Client: My target is a response regulator from Candidatus Nitrososphaera evergladensis, possibly just one domain of it: MVTRAPRRTAFQGRPRLLVVDDEEDILDVIEEMLKSNNPPIQVDTFTDPERALKHFRDKREGYYSVVLSDVRMPRMSGFVFAREIRNLSHKVKIIMMSAFEMNKNEFDSVWPMLHISEFVSKPFTRDQLVRAVTKYMDMGDTSATAGKDDESMYLS

The starting design is a 65-residue minibinder: MTREERKEDIEFYLYQVKELVLEPAPEASEEERKENKENFKKLIERYRKELGVEEFEKLEKKLKL

Predicted complex (target, then binder):
């Protein structure tokens, strides 16, 4: 059985997370933490927020349940990235990673329409990351993803 | 986090928020723009209290807040 391209209407209930952080080592750690979870959490990682945005735009609504973005990134900050994601989807949950301690209530007063679900402090533990992500993911189907050849072929 | 790293993060944050509040999407209403500016002023006061008047005044001039 061959799965269709992601922009098809058939969403197989594989919860997916989009992660953006310009530090590749951080993405490697996040990927390991999430894929070693039981059940594993499927993740697409990007160091470049512009490429992440294009990829997000090419997917149908609901393909990603959660977007996890670093705040401080070159050329396009996580705040600008979150704004662009929100312009494309009202439903996706957005979590920001920051070494900068944020007051969510104050941030929400400045930009309520952005609807940031949570700020996760860096550094974080596996438990902190998994708890934050799973709190907001659509858990309707937690089965392992099938037919993920393209992702598994490129994992390091 | 060092005190200097904290100041740099606050500067970065306020610069980004200024860009997003002062240059809203073309479809933003005048009422939305006014509300965003008022909320940004409240955010400025939060960091003025954190950094202190003297240090924040330097930042305020640098960012043209």

Where does it sit?

Consultant: On a largely hydrophobic patch that includes target residues F79, F100, M102, V110 and W111, bordered by R72, S77, R83 and E106. The binder's first helix supplies most of the contact, and its second lies against E106, S109 and V110. All structures and binding effects here are computed predictions, not laboratory measurements.

Client: Each step edits the best binder so far, the template. What does D9Q do?

Consultant: Binder D9, in the first helix, forms a salt bridge with target R72 and rests on F100. With glutamine, predicted affinity falls. No reliable pose emerges, perhaps because the amide gives up the charge pair and offers little in return.

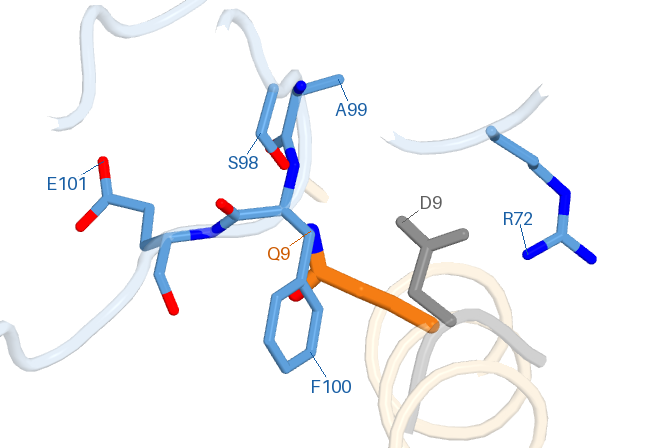
D9Q laid onto the earlier pose near target R72 and F100, with the old side chain gray, the new one orange and target residues blue. Throughout, dashed lines are the polar contacts of just the one model drawn; the description keeps to bonds found in a majority of the models.

Client: And D9F?

Consultant: It replaces the same aspartate between R72 and F100. The predicted gain is large, and this becomes the template. F9 lies against target F100 and M102, while binder M1 reaches F100 and Y13 trades F100 for a hydrogen bond to W111. Hydrophobic packing apparently more than repays the lost salt bridge, which glutamine cannot do.

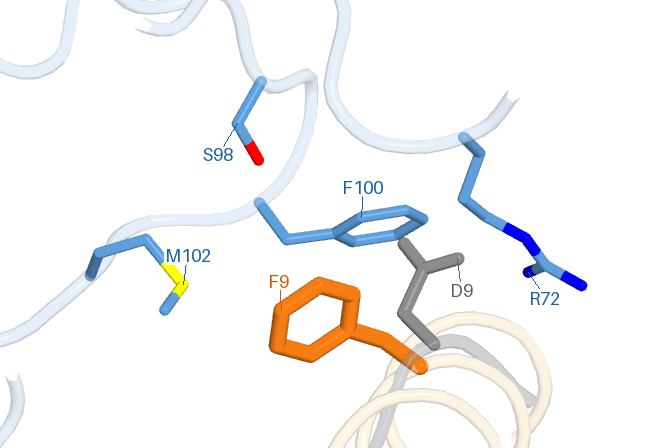
D9F with target R72, F100 and M102.

Client: What about L20I?

Consultant: L20, further along that helix, touches target F79, V80 and W111 in the template. Isoleucine is predicted to impair binding. It keeps only W111, and binder Y13 and V21 lose that tryptophan. Branching next to the backbone probably limits its reach toward V80.

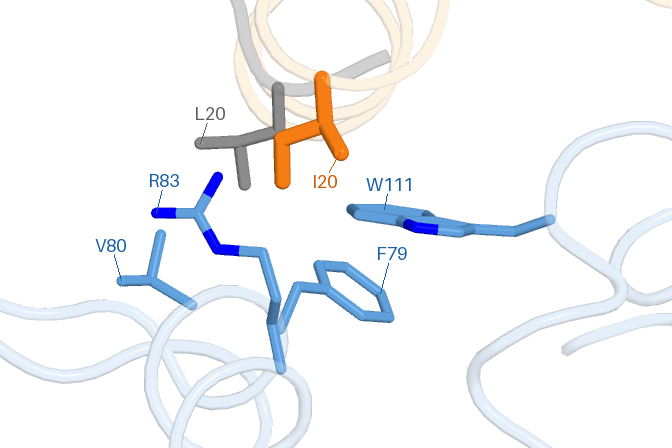
L20I with target F79, V80 and W111.

Client: How does Q16E fare?

Consultant: Binder Q16 hydrogen-bonds to target S77 and leans on F79 and W111. Predicted affinity falls sharply. Glutamate retains S77 and F79 but leaves W111, and the pose shifts. A charge is probably costly to bury beside these aromatic rings.

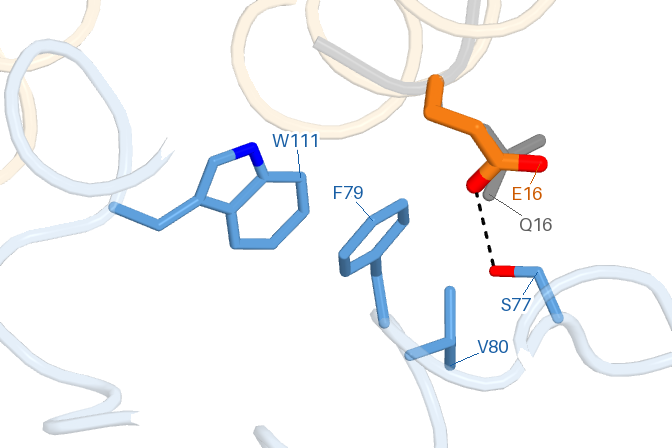
Q16E with target S77, F79 and W111.

Client: And A28M?

Consultant: A28 sits in a binder loop, with no consistent target contact. The edit brings a predicted loss. Methionine reaches target M113, but binder Y13 loses W111 and L20 trades V80 for R83. The new peripheral contact may come at the expense of central packing.

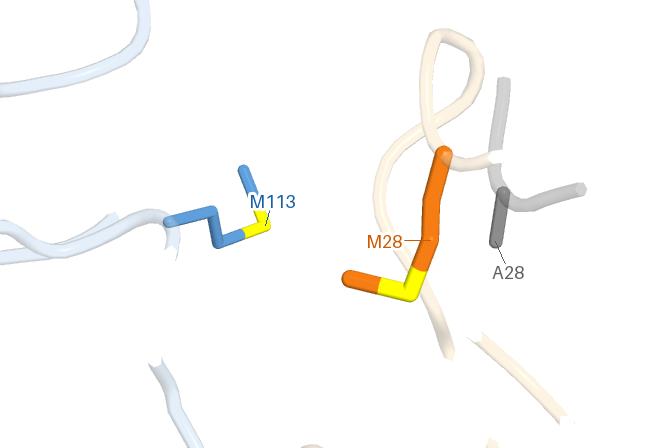
A28M near target M113, with the old binder laid onto the new pose.

Client: What happens with L20V?

Consultant: The template still has leucine against target F79, V80 and W111. Predicted binding is greatly reduced. Valine touches R83 and W111 but misses F79 and V80. It branches like isoleucine and is shorter still, which may explain the larger loss.

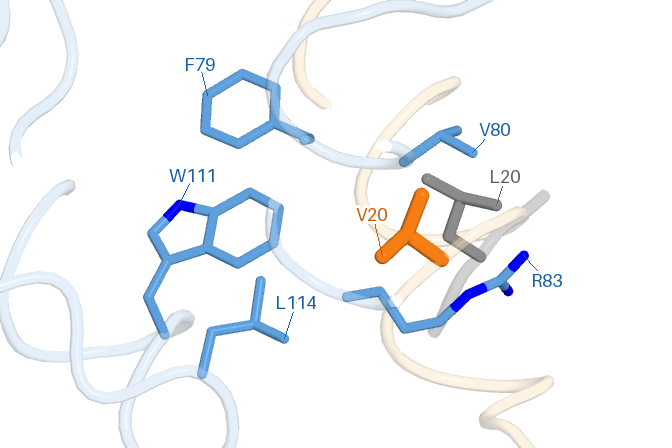
L20V with target F79, V80, R83 and W111.

Client: What about N39R?

Consultant: N39, in the binder's second helix, rests on target S109 and hydrogen-bonds to its backbone. Arginine gives a large predicted loss. It spreads over S109, V110 and P112, but the hydrogen bond disappears and the pose moves. The short amide seems better sized to reach that backbone without displacing the binder.

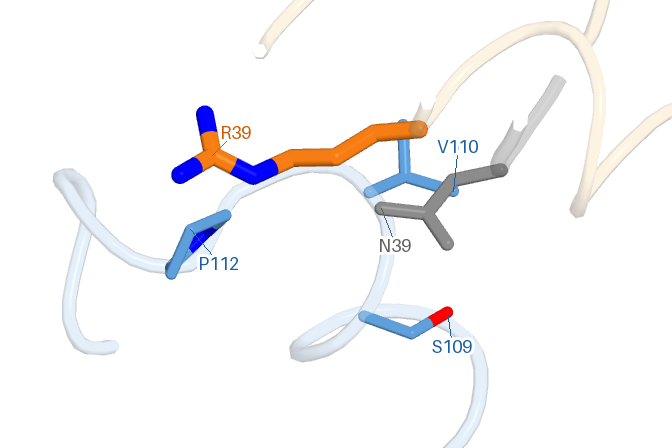
N39R with target S109, V110 and P112.

Client: And V17A?

Consultant: In the template, V17 of the first helix nestles against target V110 and W111. Predicted affinity drops steeply, and the binder has no dependable placement. Alanine likely leaves a gap where the branched side chain sits.

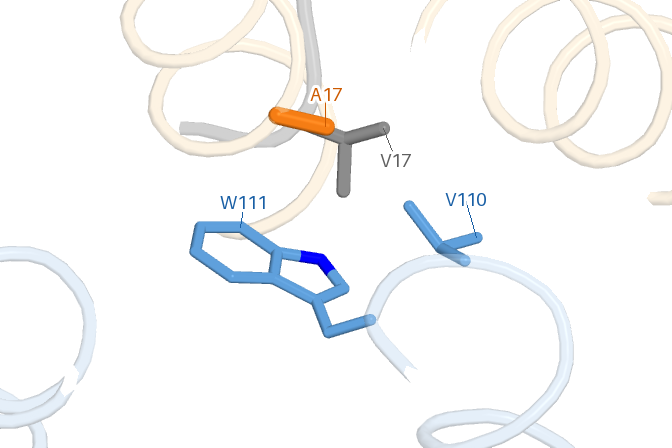
V17A with target V110 and W111.

Client: What does R46L do?

Consultant: R46, in the second helix, lies along target E106 and forms a salt bridge with it. Leucine is predicted to impair binding severely. The pose becomes uncertain, plausibly because a hydrocarbon side chain leaves the glutamate without its positive partner.

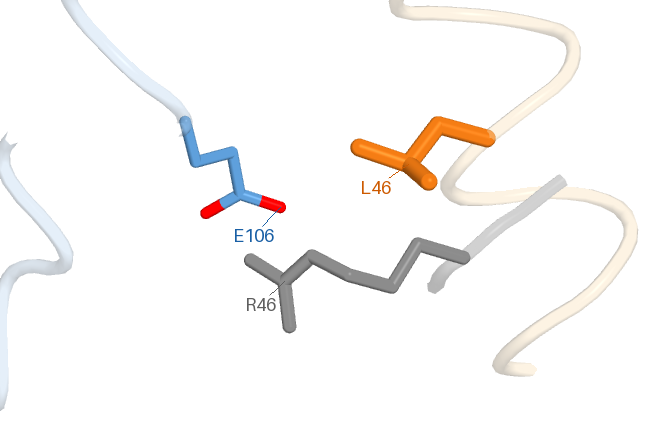
R46L with target E106.

Client: How about Q16L?

Consultant: This replaces the glutamine that bonds to target S77 and touches F79 and W111. The predicted loss is large, with no convincing pose. Leucine cannot hydrogen-bond to S77. Taken with the glutamate result, this suggests the position needs a polar but uncharged side chain.

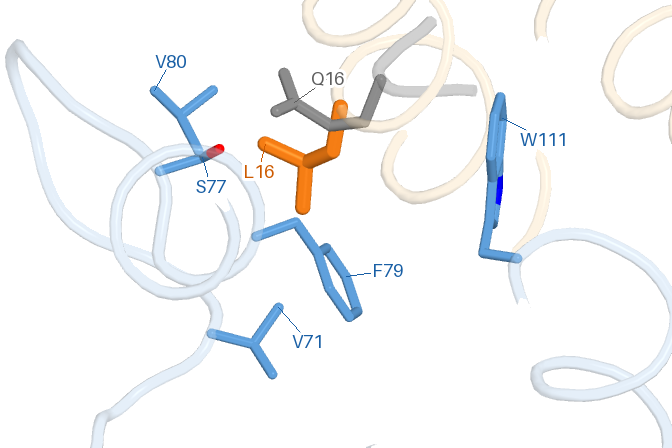
Q16L with target S77, F79 and W111.

Client: And L20Y?

Consultant: Again the starting point is leucine against target F79, V80 and W111. Predicted affinity rises, and Y20 joins F9 in the template. The ring covers V80 and W111, keeping the V80 contact that isoleucine and valine miss, so reach may be what matters. The contacts explain this only partly, since F79 is lost and binder Y13 and V17 both leave W111.

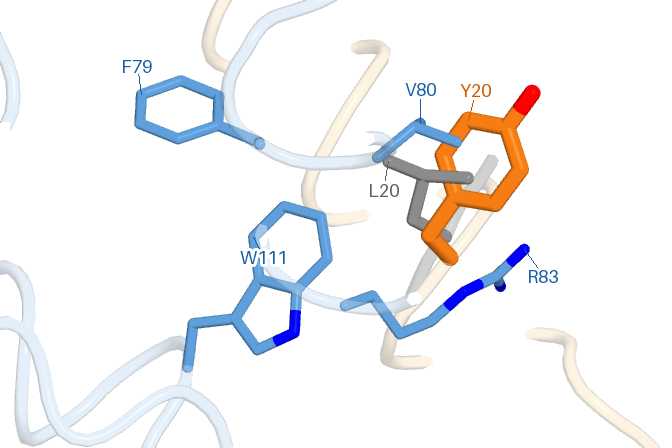
L20Y with target F79, V80 and W111.

Client: What about E8V?

Consultant: Binder E8, in the first helix, only grazes target R72. Predicted binding is much reduced, and no pose can be trusted. So faint a contact does not explain that. Valine's weaker helix preference, or the loss of negative charge near R72, might contribute.

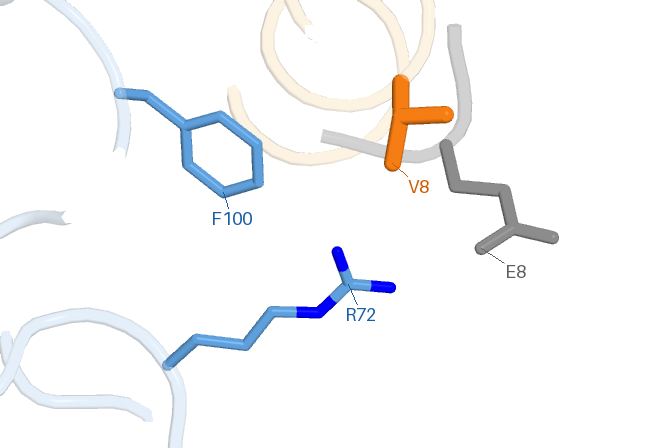
E8V with target R72 and F100.

Client: How does F12L fare?

Consultant: In the template, F12 spans target V71, R72, S77 and F79. Leucine causes a large predicted loss and leaves the binding geometry unresolved. It is hydrophobic too, but probably cannot cover the same surface as a broad, flat ring.

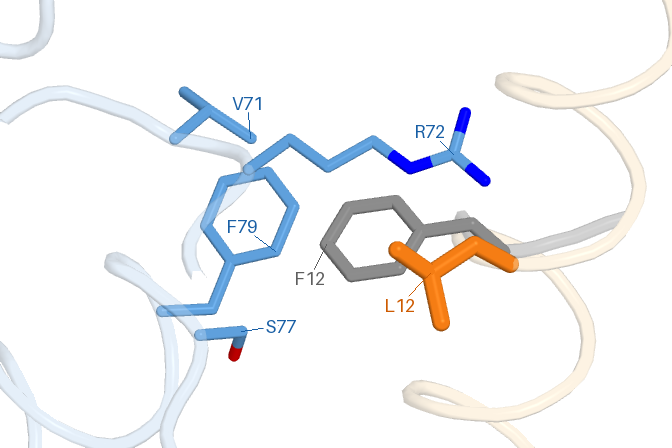
F12L laid onto the earlier pose, with target V71, R72, S77 and F79.

Client: And L43V?

Consultant: L43, in the second helix, packs against target E106 and V110. Predicted affinity falls a long way. Valine keeps E106 but not V110, and binder R46 loses its packing against E106. The shorter side chain likely loosens this helix's fit.

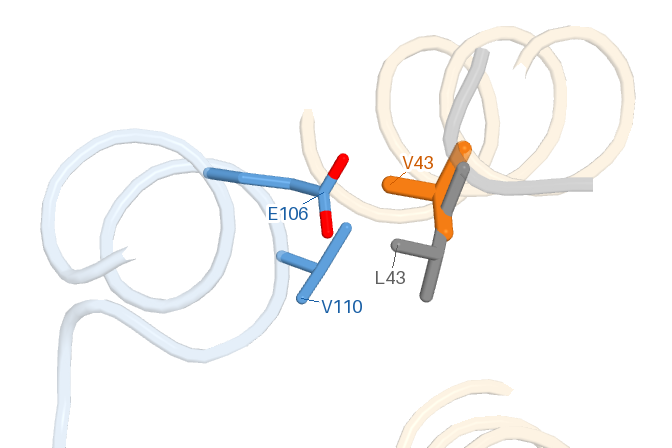
L43V with target E106 and V110.

Client: What does V17T do?

Consultant: With Y20 in place, binder V17 touches only target V110. Predicted binding is improved, so T17 enters the template. Threonine packs against W111 and hydrogen-bonds to it. Binder Y13 also gains V110, V21 gains M113, and Y20 makes a backbone hydrogen bond with R83. Unlike alanine, threonine keeps valine's branched shape, and its hydroxyl probably suits the tryptophan's polar groups.

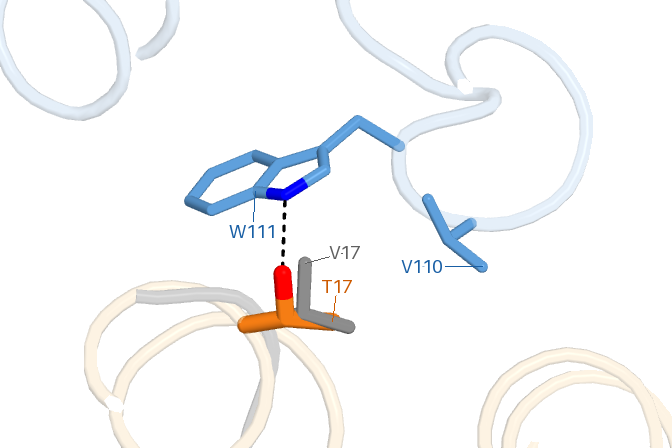
V17T with target V110 and W111.

Client: What about V21I?

Consultant: Binder V21, in the first helix, now sits against target W111 and M113. The edit is predicted to impair binding. Isoleucine touches V110 instead, and the Y20 hydrogen bond to R83 disappears. The extra carbon may be too much for the space beside W111.

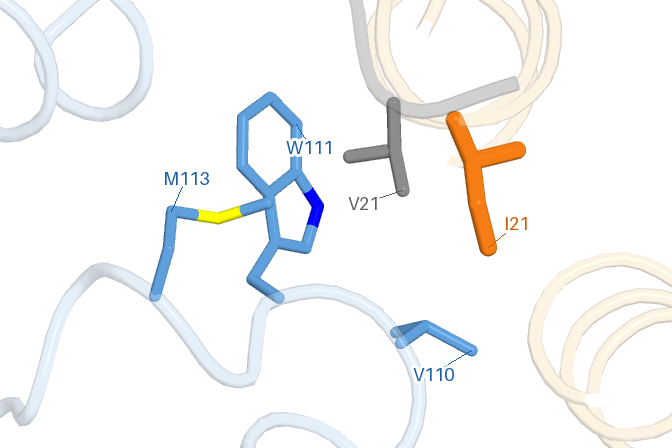
V21I with target V110, W111 and M113.

Client: And R46K?

Consultant: The template still has arginine paired with target E106. Predicted binding is essentially unchanged, and R46 stays. Lysine preserves both the packing and the salt bridge. Given the leucine result, positive charge seems to matter more than which residue provides it.

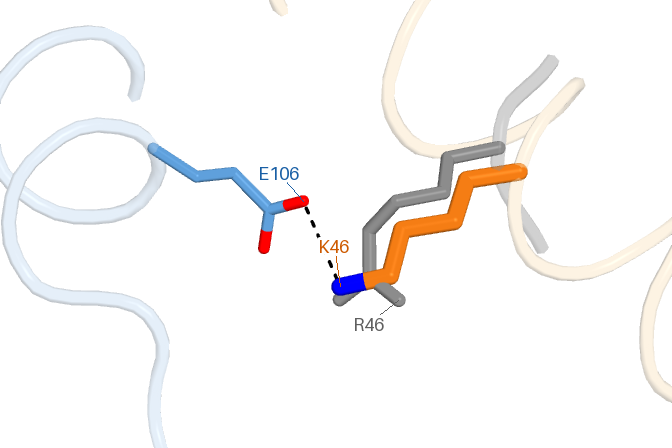
R46K with target E106.

Client: How does Y13H fare?

Consultant: Binder Y13 lies among target F79, M102, F107 and V110. Histidine brings a large predicted loss, with no credible pose. Its smaller, more polar ring probably fills this hydrophobic hollow poorly.

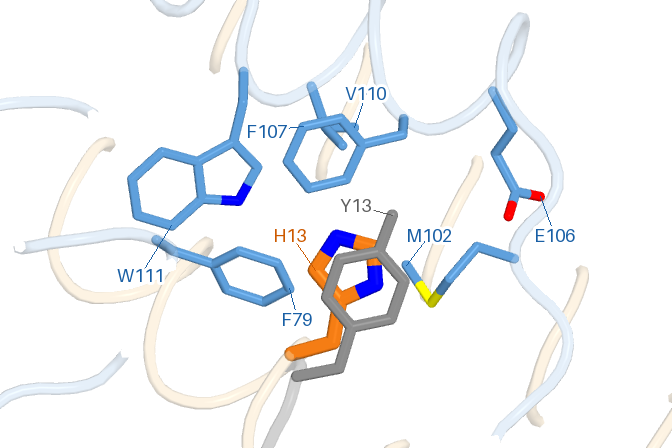
Y13H laid onto the earlier pose, with target F79, M102, F107 and V110.

Client: Which design comes out best overall?

Consultant: The one carrying D9F+V17T+L20Y. It shows a large predicted gain over the start, and its interface is modelled with confidence.

Its sequence is: MTREERKEFIEFYLYQTKEYVLEPAPEASEEERKENKENFKKLIERYRKELGVEEFEKLEKKLKL

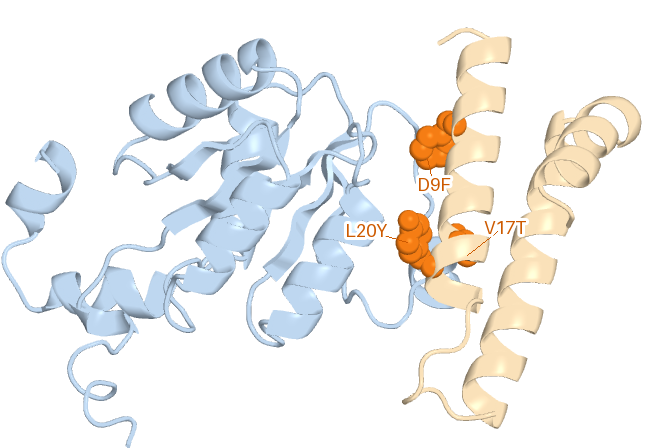
The whole final complex, with the target pale blue, the binder pale orange and side chains that differ from the start as orange spheres.

Client: So what does this target want from a binder?

Consultant: The predictions favor an aromatic face on the binder's first helix: F9 against target F100 and M102, F12 across V71, R72, S77 and F79, Y13 among F79, M102, F107 and V110, and Y20 over V80 and W111. Between these rings they favor neutral hydrogen-bonding residues, Q16 for S77 and T17 for W111, with a compact V21 beside W111 and M113. On the second helix, they favor N39 for the backbone of target S109, L43 to reach V110, and arginine or lysine at 46 for E106.

They argue against shrinking binder positions 12, 13, 17 or 43, placing isoleucine or valine at 20, and putting glutamate or leucine at 16. Removing the charge at 46, glutamine at 9 and valine at 8 are also disfavored. So are the longer side chains tried at 21, 28 and 39, each of which makes a new contact yet lowers predicted affinity.